Q: The target is a bacterial G/U mismatch-specific DNA glycosylase: MPAPVSGRQPMQSARNARTSAAKSGNHRGDGLPDILAPGLDVVFCGINPGRRAVASGHHFDGRGNRFWRVLFLAGFTPVSMTPAQDRLLPALGCGLTTVVGRATASASELAAHEFAAAAEGFVAKIRACGPRHLAFLGKAAYAGMTGRQELAWGRQAEPFAGAQAWVLPNPSGLNRAFSLDDLVAAYKALRVASASGPAKRP

The starting binder is a nanobody, numbered sequentially along its chain: QVQLQESGGGLVEAGGSLRLSCLGSGLISDLVTIGWFRQAPGKEREFVASIIQLRGSLNYADSVKGRFTISRDNAKNTVYLQMSSLKPEDTAVYYCAGVDLLVKWVWGQGTQVTVSS

Folding the sequences together gives this model.
């Protein structure tokens, strides 16, 4: 979602429509580009990109990360996709983003002020896409965007930026508090809720 | 390289109806999602409606549910936004936009809709 592409490029017609509206793009160089599209059913939101994901250019490209397998087992995708296939998610009604754009080896390297600094831009980005459901992958991402510390897993009472908010367990293999079955059950609750919308042929 | 062009905007009284069209210069079916956004003066652009083409899903902003209908006609390479029960708050420039397989956004130039009270 670029912002108008890197400045010098000749993209006249698409650029003039977007440039007048908003600064929805956030990538400039070395981040991990978001996978967002108009009005998706679900956007999954991690804390920030890992260094391996940035190096490959693909979301959740960490050894041992269970995200792609969980999406398949929960019913979001018809097969267990690889990170290289992440750009296919919008065709399935799903998107991917992060709350903080800075890549780190571990999310614990992020300071509290980085979450606060990212909040306004993140809200604007979600409003610009208009997803029905927004799933924060881990309590830290949600806490960082809302300031709340005591959170229940699952569907949240308050919307976030116009979307129904969810807090789901972080799918990292380092998250030993949740088994694969636990993750699948949590993500499946979202899958069921997201399928109840008015999904009709146009 | 799909390009999008909106048409059908204009002035309409509150309670009235209007149909916007979004014509593609390349196949609109090559976009994985396509939809409508709007921007009122001094406000941020906001999502209105979308089609997730492979799934056939239609999604709408809460503010327009029950009043607006998105549809497509592949033979005419066109996406429509049928707006009814229009309110002054619907006054905005309406944009057609979509995303291709590389997650690259394509935007139209916009068409003005003005709803008079």
């Amino acid at each position: 979602m670029p912002a108008p592409v890197s400045g010098r490029q000749p993209m006249q017609s698409a650029r003039n429509a977007r440039t007048s509206a908003a600064k929805s793009g956030n990538h400039r160089g070395d981040g991990l580009p978001d996978i967002l599209a108009p009005g998706l059913d679900v956007v999954f939101c991690g804390i920030n990109p890992g260094r391996r994901a940035v190096a490959s250019g693909h979301h959740f490209d960490g050894r041992g990360n269970r995200f792609w397998r969980v999406l398949f087992l929960a019913g979001f995708t018809p097969v267990s996709m690889t990170p290289a296939q992440d750009r296919l998610l919008p065709a399935l009604g799903c998107g991917l983003t992060t709350v903080v754009g800075r890549a780190t080896a571990s999310a614990s390297e992020l300071a509290a002020h980085e979450f606060a600094a990212a909040a306004e831009g993140f809200v604007a980005k979600i409003r610009a896409c208009g997803p029905r459901h927004l799933a924060f992958l881990g309590k830290a991402a949600y806490a960082g965007m809302t300031g709340r510390q005591e959170l229940a897993w699952g569907r949240q009472a308050e919307p976030f930026a116009g979307a129904q908010a969810w807090v789901l367990p972080n799918p990292s293999g380092l998250n030993r508090a949740f088994s694969l079955d636990d993750l699948v059950a949590a993500y499946k609750a979202l899958r069921v809720a997201s399928a109840s919308g008015p999904a009709k042929r146009p | 390289q799909v390009q999008l062009q909106e048409s059908g905007g204009g002035l309409v009284e509150a309670g009235g109806s209007l149909r916007l069209s979004c014509l593609g210069s390349g196949l609109i079916s090559d976009l994985v999602t396509i939809g409508w956004f709007r921007q009122a003066p001094g406000k941020e652009r906001e999502f209105v409606a979308s089609i997730i083409q492979l799934r056939g899903s239609l999604n709408y902003a809460d503010s327009v549910k029950g009043r607006f209908t998105i549809s497509r006609d592949n033979a005419k390479n066109t996406v429509y936004l049928q707006m009814s029960s229009l309110k002054p708050e619907d006054t905005a420039v309406y944009y057609c936009a979509g995303v291709d397989l590389l997650v690259k956004w394509v935007w139209g130039q916009g068409t003005q809709v003005t709803v008079s009270s």

A: Every structure and outcome here is a computational prediction, not a measurement.

Q: In the first trial, do the binder edits Leu58 to Val and Asn59 to Lys reduce predicted stickiness?

A: Yes, it is predicted to be less sticky. Lys59 forms a salt bridge with target Asp41, but gives up asparagine's hydrogen bonds to that residue and the target's Gly39 backbone. Val58 loses leucine's contact with target Arg201, so either edit could be responsible.

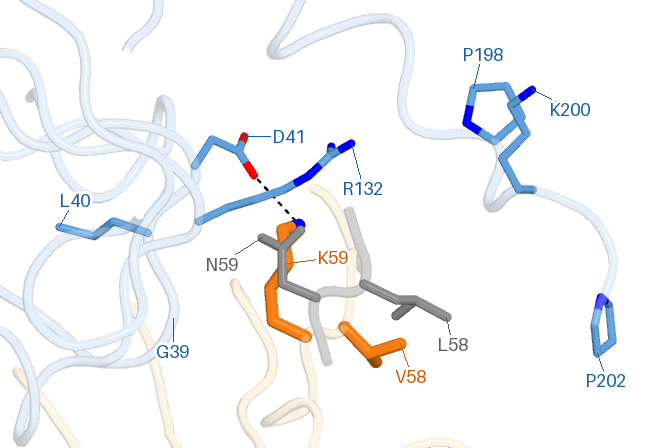
Asn59 to Lys and Leu58 to Val near target Gly39 and Asp41, with old side chains gray, new ones orange and target residues blue. Here and below, any dashes link polar atoms that lie close in one sampled model; the discussion ignores those that don't recur across predictions.

Q: Which way does predicted affinity move with Ser50 to Leu?

A: Sharply downward. Ser50 hydrogen-bonds to the backbone of target Pro38 and Gly39, whereas leucine yields no reliable complex. It lacks the hydroxyl and is probably too bulky for this spot.

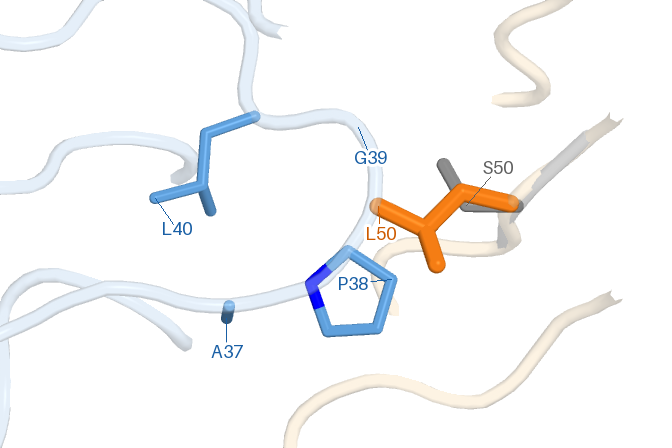
Ser50 to Leu, overlaid on the incumbent's pose, near target Pro38 and Gly39.

Q: Would Arg55 to Tyr with Val103 to Thr hurt the modelled grip?

A: Yes, modelled binding weakens greatly. Tyr55 still touches target Leu92, but loses arginine's hydrogen bond there and its salt bridge with target Asp41. Thr103 keeps target Arg87 and loses Ile35. The binder shifts, and its Trp105 leaves target Leu36. The two edits' effects cannot be separated.

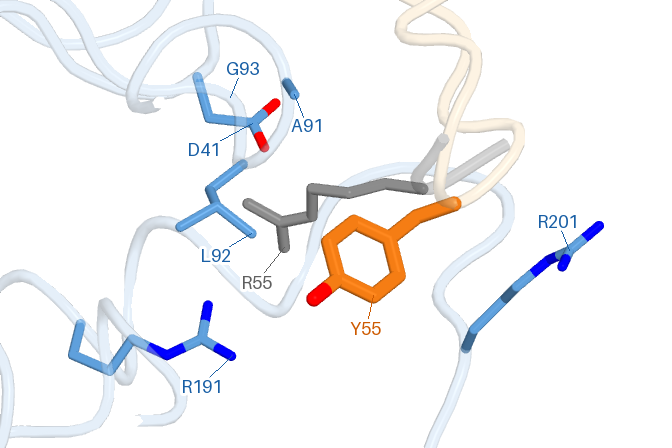
Arg55 to Tyr near target Asp41 and Leu92.

Q: Does Ser50 to Phe with Lys104 to Met hurt predicted binding?

A: Yes, severely, and no convincing complex is predicted. Lys104 only grazes target Met11, so the likelier cause is again a bulky replacement for the hydrogen-bonding Ser50.

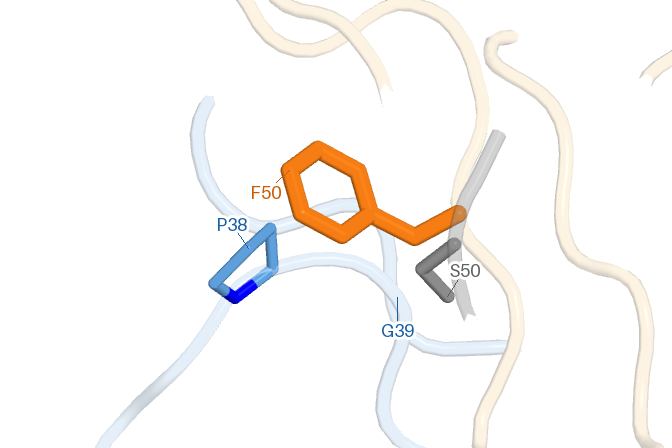
Ser50 to Phe near target Pro38 and Gly39.

Q: With Ser57 to Arg, is the binder expected to be less sticky?

A: No, it is predicted to be far stickier and replaces the starting design as the incumbent. Serine hardly reaches the target, while the long, positive arginine forms a salt bridge with target Asp41 and hydrogen-bonds to the backbone of target Ala195 and Gly197. These gains apparently outweigh the like charge of nearby target Arg132.

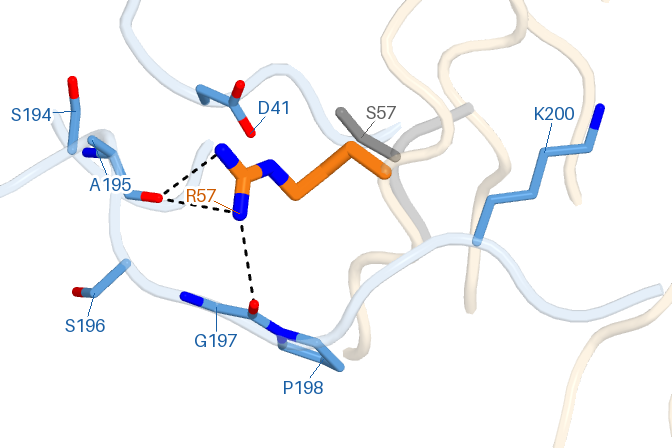
Ser57 to Arg near target Asp41, Ala195 and Gly197.

Q: Where does computed affinity go with Thr33 to Asn?

A: Upward, making this the incumbent. Asn33 keeps threonine's contact with target Ala37 and adds Pro90, perhaps because its amide reaches farther.

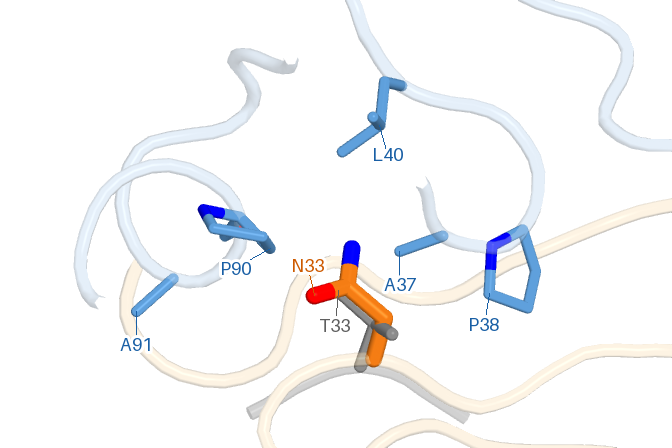
Thr33 to Asn near target Ala37 and Pro90.

Q: Would Asn59 to Pro loosen the predicted grip?

A: Yes, greatly. Proline rests against target Gly39 but cannot donate hydrogen bonds, and asparagine's bonds to target Gly39 and Asp41 disappear. The binder moves and its Ser50 also loses a bond to target Gly39, suggesting that these polar contacts support one another.

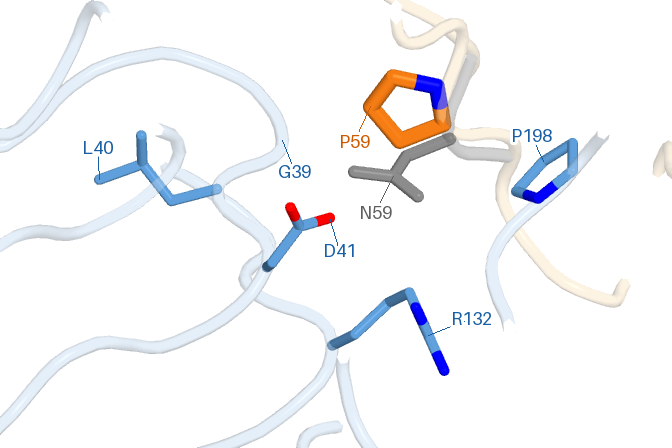
Asn59 to Pro near target Gly39 and Asp41.

Q: Does Arg55 to Val hurt modelled binding?

A: No, it is essentially unchanged, and the incumbent stays. By now Arg55 lies against target Leu92 and hydrogen-bonds to the backbone of target Phe76 and Leu92. Valine merely brushes target Ala91, so those contacts seem dispensable.

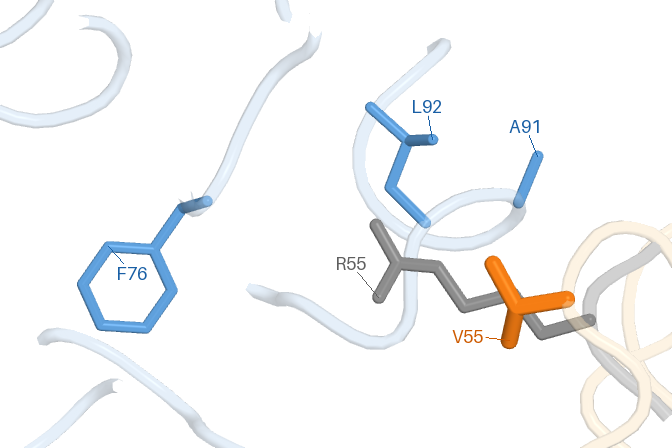
Arg55 to Val near target Phe76, Ala91 and Leu92.

Q: Is the Ile52 to Phe variant predicted to be less sticky?

A: Yes, far less. Phe52 keeps target Gly93 and adds Leu40, but binder Asn59 loses its hydrogen bond to target Asp41, and binder Asn33 trades target Pro90 for Pro38. The larger ring may unsettle its neighbors.

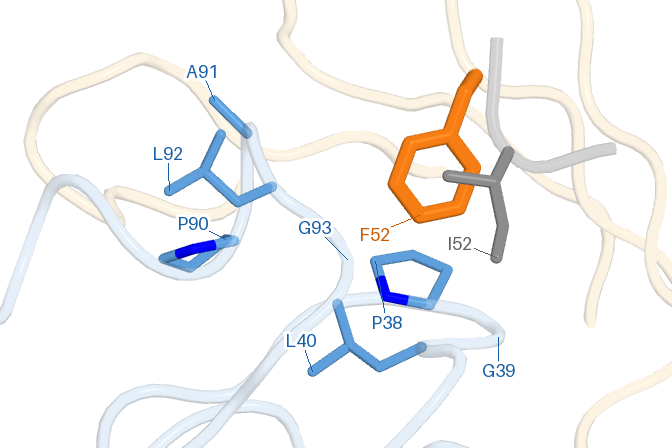
Ile52 to Phe near target Leu40 and Gly93.

Q: Which direction does predicted affinity take with Val32 to Pro and Arg55 to Ile?

A: Upward, and both edits enter the incumbent. Pro32 touches target Ala91 as valine does, while Ile55 keeps target Leu92 without arginine's hydrogen bonds. The binder resettles: its Asn33 bonds to the target's Pro90 backbone, and its Phe47 and Ile52 gain target Pro38 and Ala91, respectively. That fit may explain the gain, but neither edit can take sole credit.

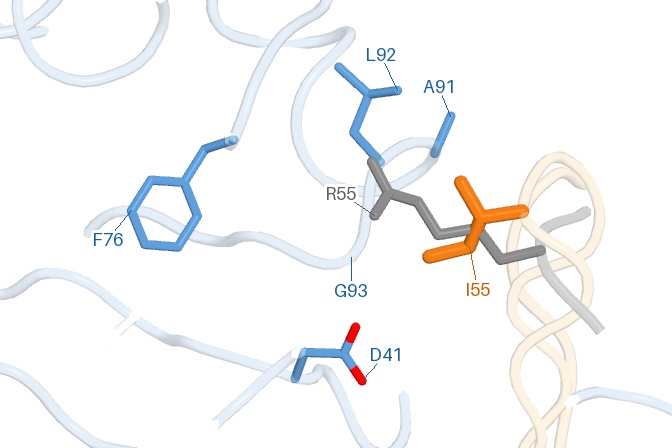
Arg55 to Ile near target Ala91 and Leu92.

Q: Would Gly35 to Asn with Arg57 to Pro hurt the computed grip?

A: Yes, badly, and no dependable complex is predicted. Proline cannot keep Arg57's salt bridge with target Asp41, and Asn35 adds bulk where glycine just skims target Pro38. Either could be the cause.

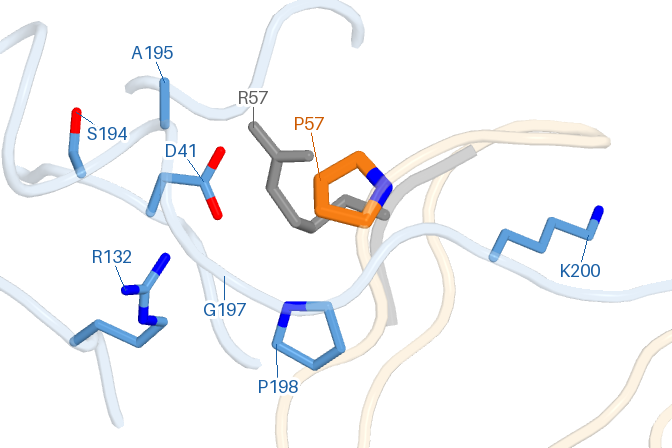
Arg57 to Pro, overlaid on the incumbent's pose, near target Asp41 and Arg132.

Q: Does Leu54 to Lys harm predicted binding?

A: No, it holds steady, and the incumbent stays. In a shifted pose, lysine keeps leucine's contact with target Ala91 and adds Leu92. Its hydrocarbon stem may stand in for leucine.

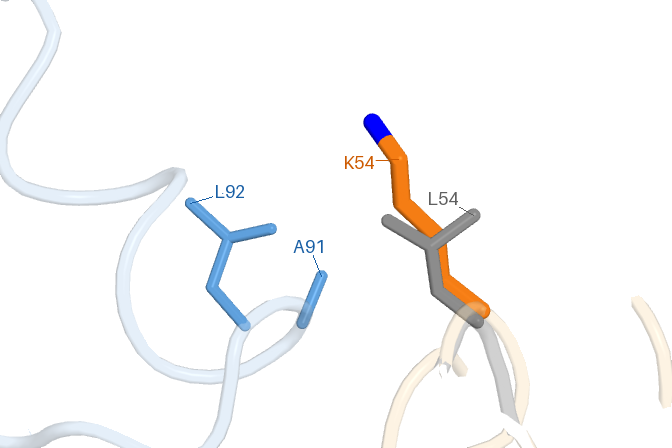
Leu54 to Lys near target Ala91 and Leu92.

Q: With Leu58 to Ser and Leu101 to Trp, does modelled stickiness drop?

A: No, it stays about equal, so neither edit is kept. Both leucines make only glancing contact. As the binder shifts, Ser58 meets target Lys200 and Trp101 lies against target Leu88 and Ala91. The contacts don't explain why this brings no gain.

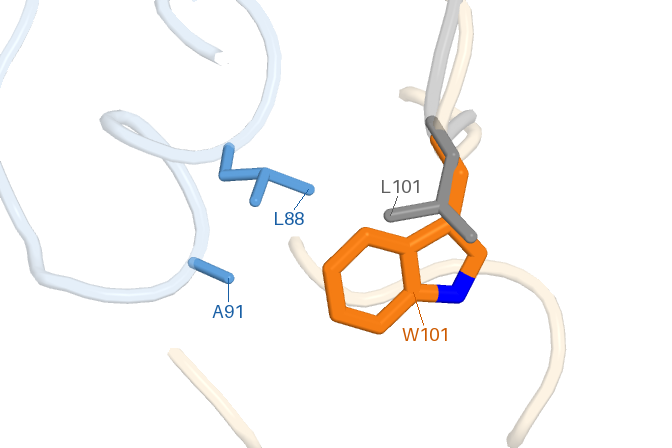
Leu101 to Trp near target Leu88 and Ala91.

Q: How does predicted affinity move with Asn33 to Leu?

A: Steeply downward, with no trustworthy placement on the target. Asn33 touches target Ala37 and Pro90 and bonds to the latter's backbone. Leucine is similar in size but nonpolar, so polarity probably matters here.

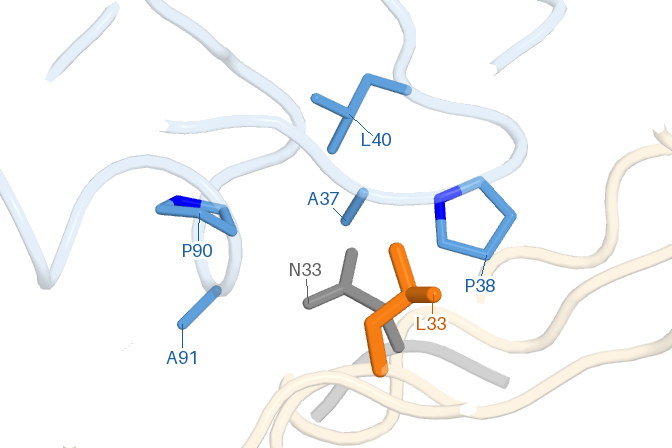
Asn33 to Leu near target Ala37 and Pro90.

Q: Would Ile52 to Ala weaken the expected grip?

A: Yes, predicted binding weakens. Alanine loses isoleucine's contacts with target Ala91 and Gly93, and the binder moves. Since phenylalanine also fares poorly, this site seems to suit a medium-sized side chain.

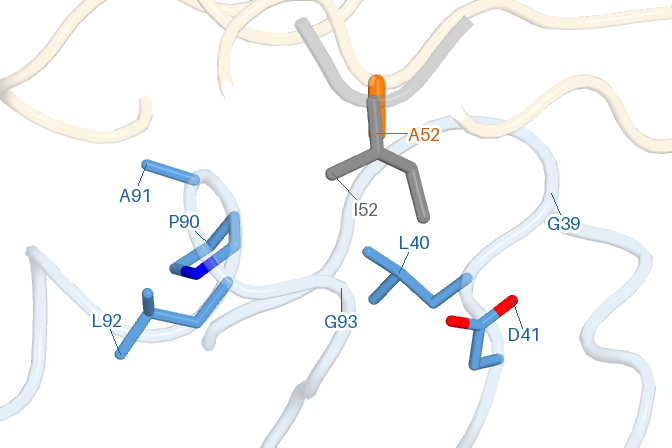
Ile52 to Ala near target Ala91 and Gly93.

Q: Does Leu58 to Phe hurt computed binding?

A: No, it is about the same, and the incumbent stays. Leucine scarcely meets target Pro198, while phenylalanine leans on target Lys200, a contact that apparently adds little.

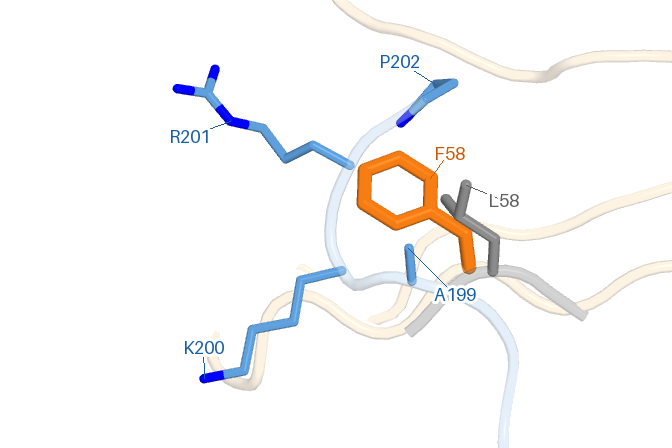
Leu58 to Phe near target Lys200.

Q: Which design is best overall?

A: The incumbent carrying Val32 to Pro, Thr33 to Asn, Arg55 to Ile and Ser57 to Arg has a confidently modelled interface and is predicted to bind far better than the start: QVQLQESGGGLVEAGGSLRLSCLGSGLISDLPNIGWFRQAPGKEREFVASIIQLIGRLNYADSVKGRFTISRDNAKNTVYLQMSSLKPEDTAVYYCAGVDLLVKWVWGQGTQVTVSS

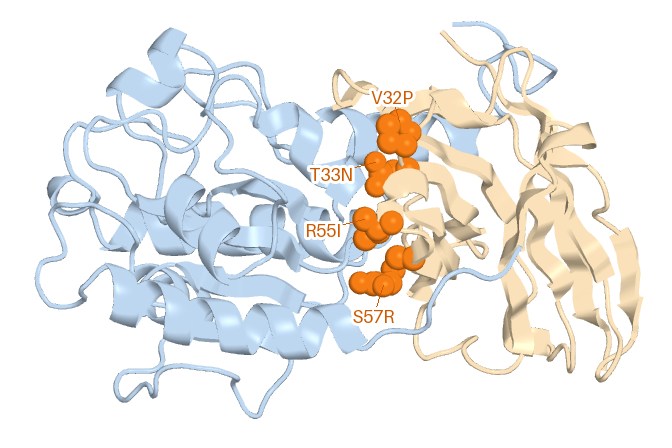
The final complex, with the target pale blue, the binder pale orange and changed side chains as orange spheres.

Q: What does this target want from a binder?

A: The predictions favor polar partners for the target loop from Pro38 to Asp41: a small, hydrogen-bonding Ser50, an amide at Asn59 and a long, positive Arg57. Against target Pro90 to Gly93, they favor a polar Asn33 and a medium-sized, nonpolar Ile52, with Pro32 and Ile55 supported as a pair. Binder Phe37, Phe47, Val99, Val103 and Trp105 supply nonpolar packing along target Ile35 to Gly39, though no trial isolates their roles.

Binder positions 54, 58 and 101 appear more tolerant. The predictions argue against bulk at 50, a ring or a tiny side chain at 52, leucine at 33, and giving up the polar contacts at 57 and 59.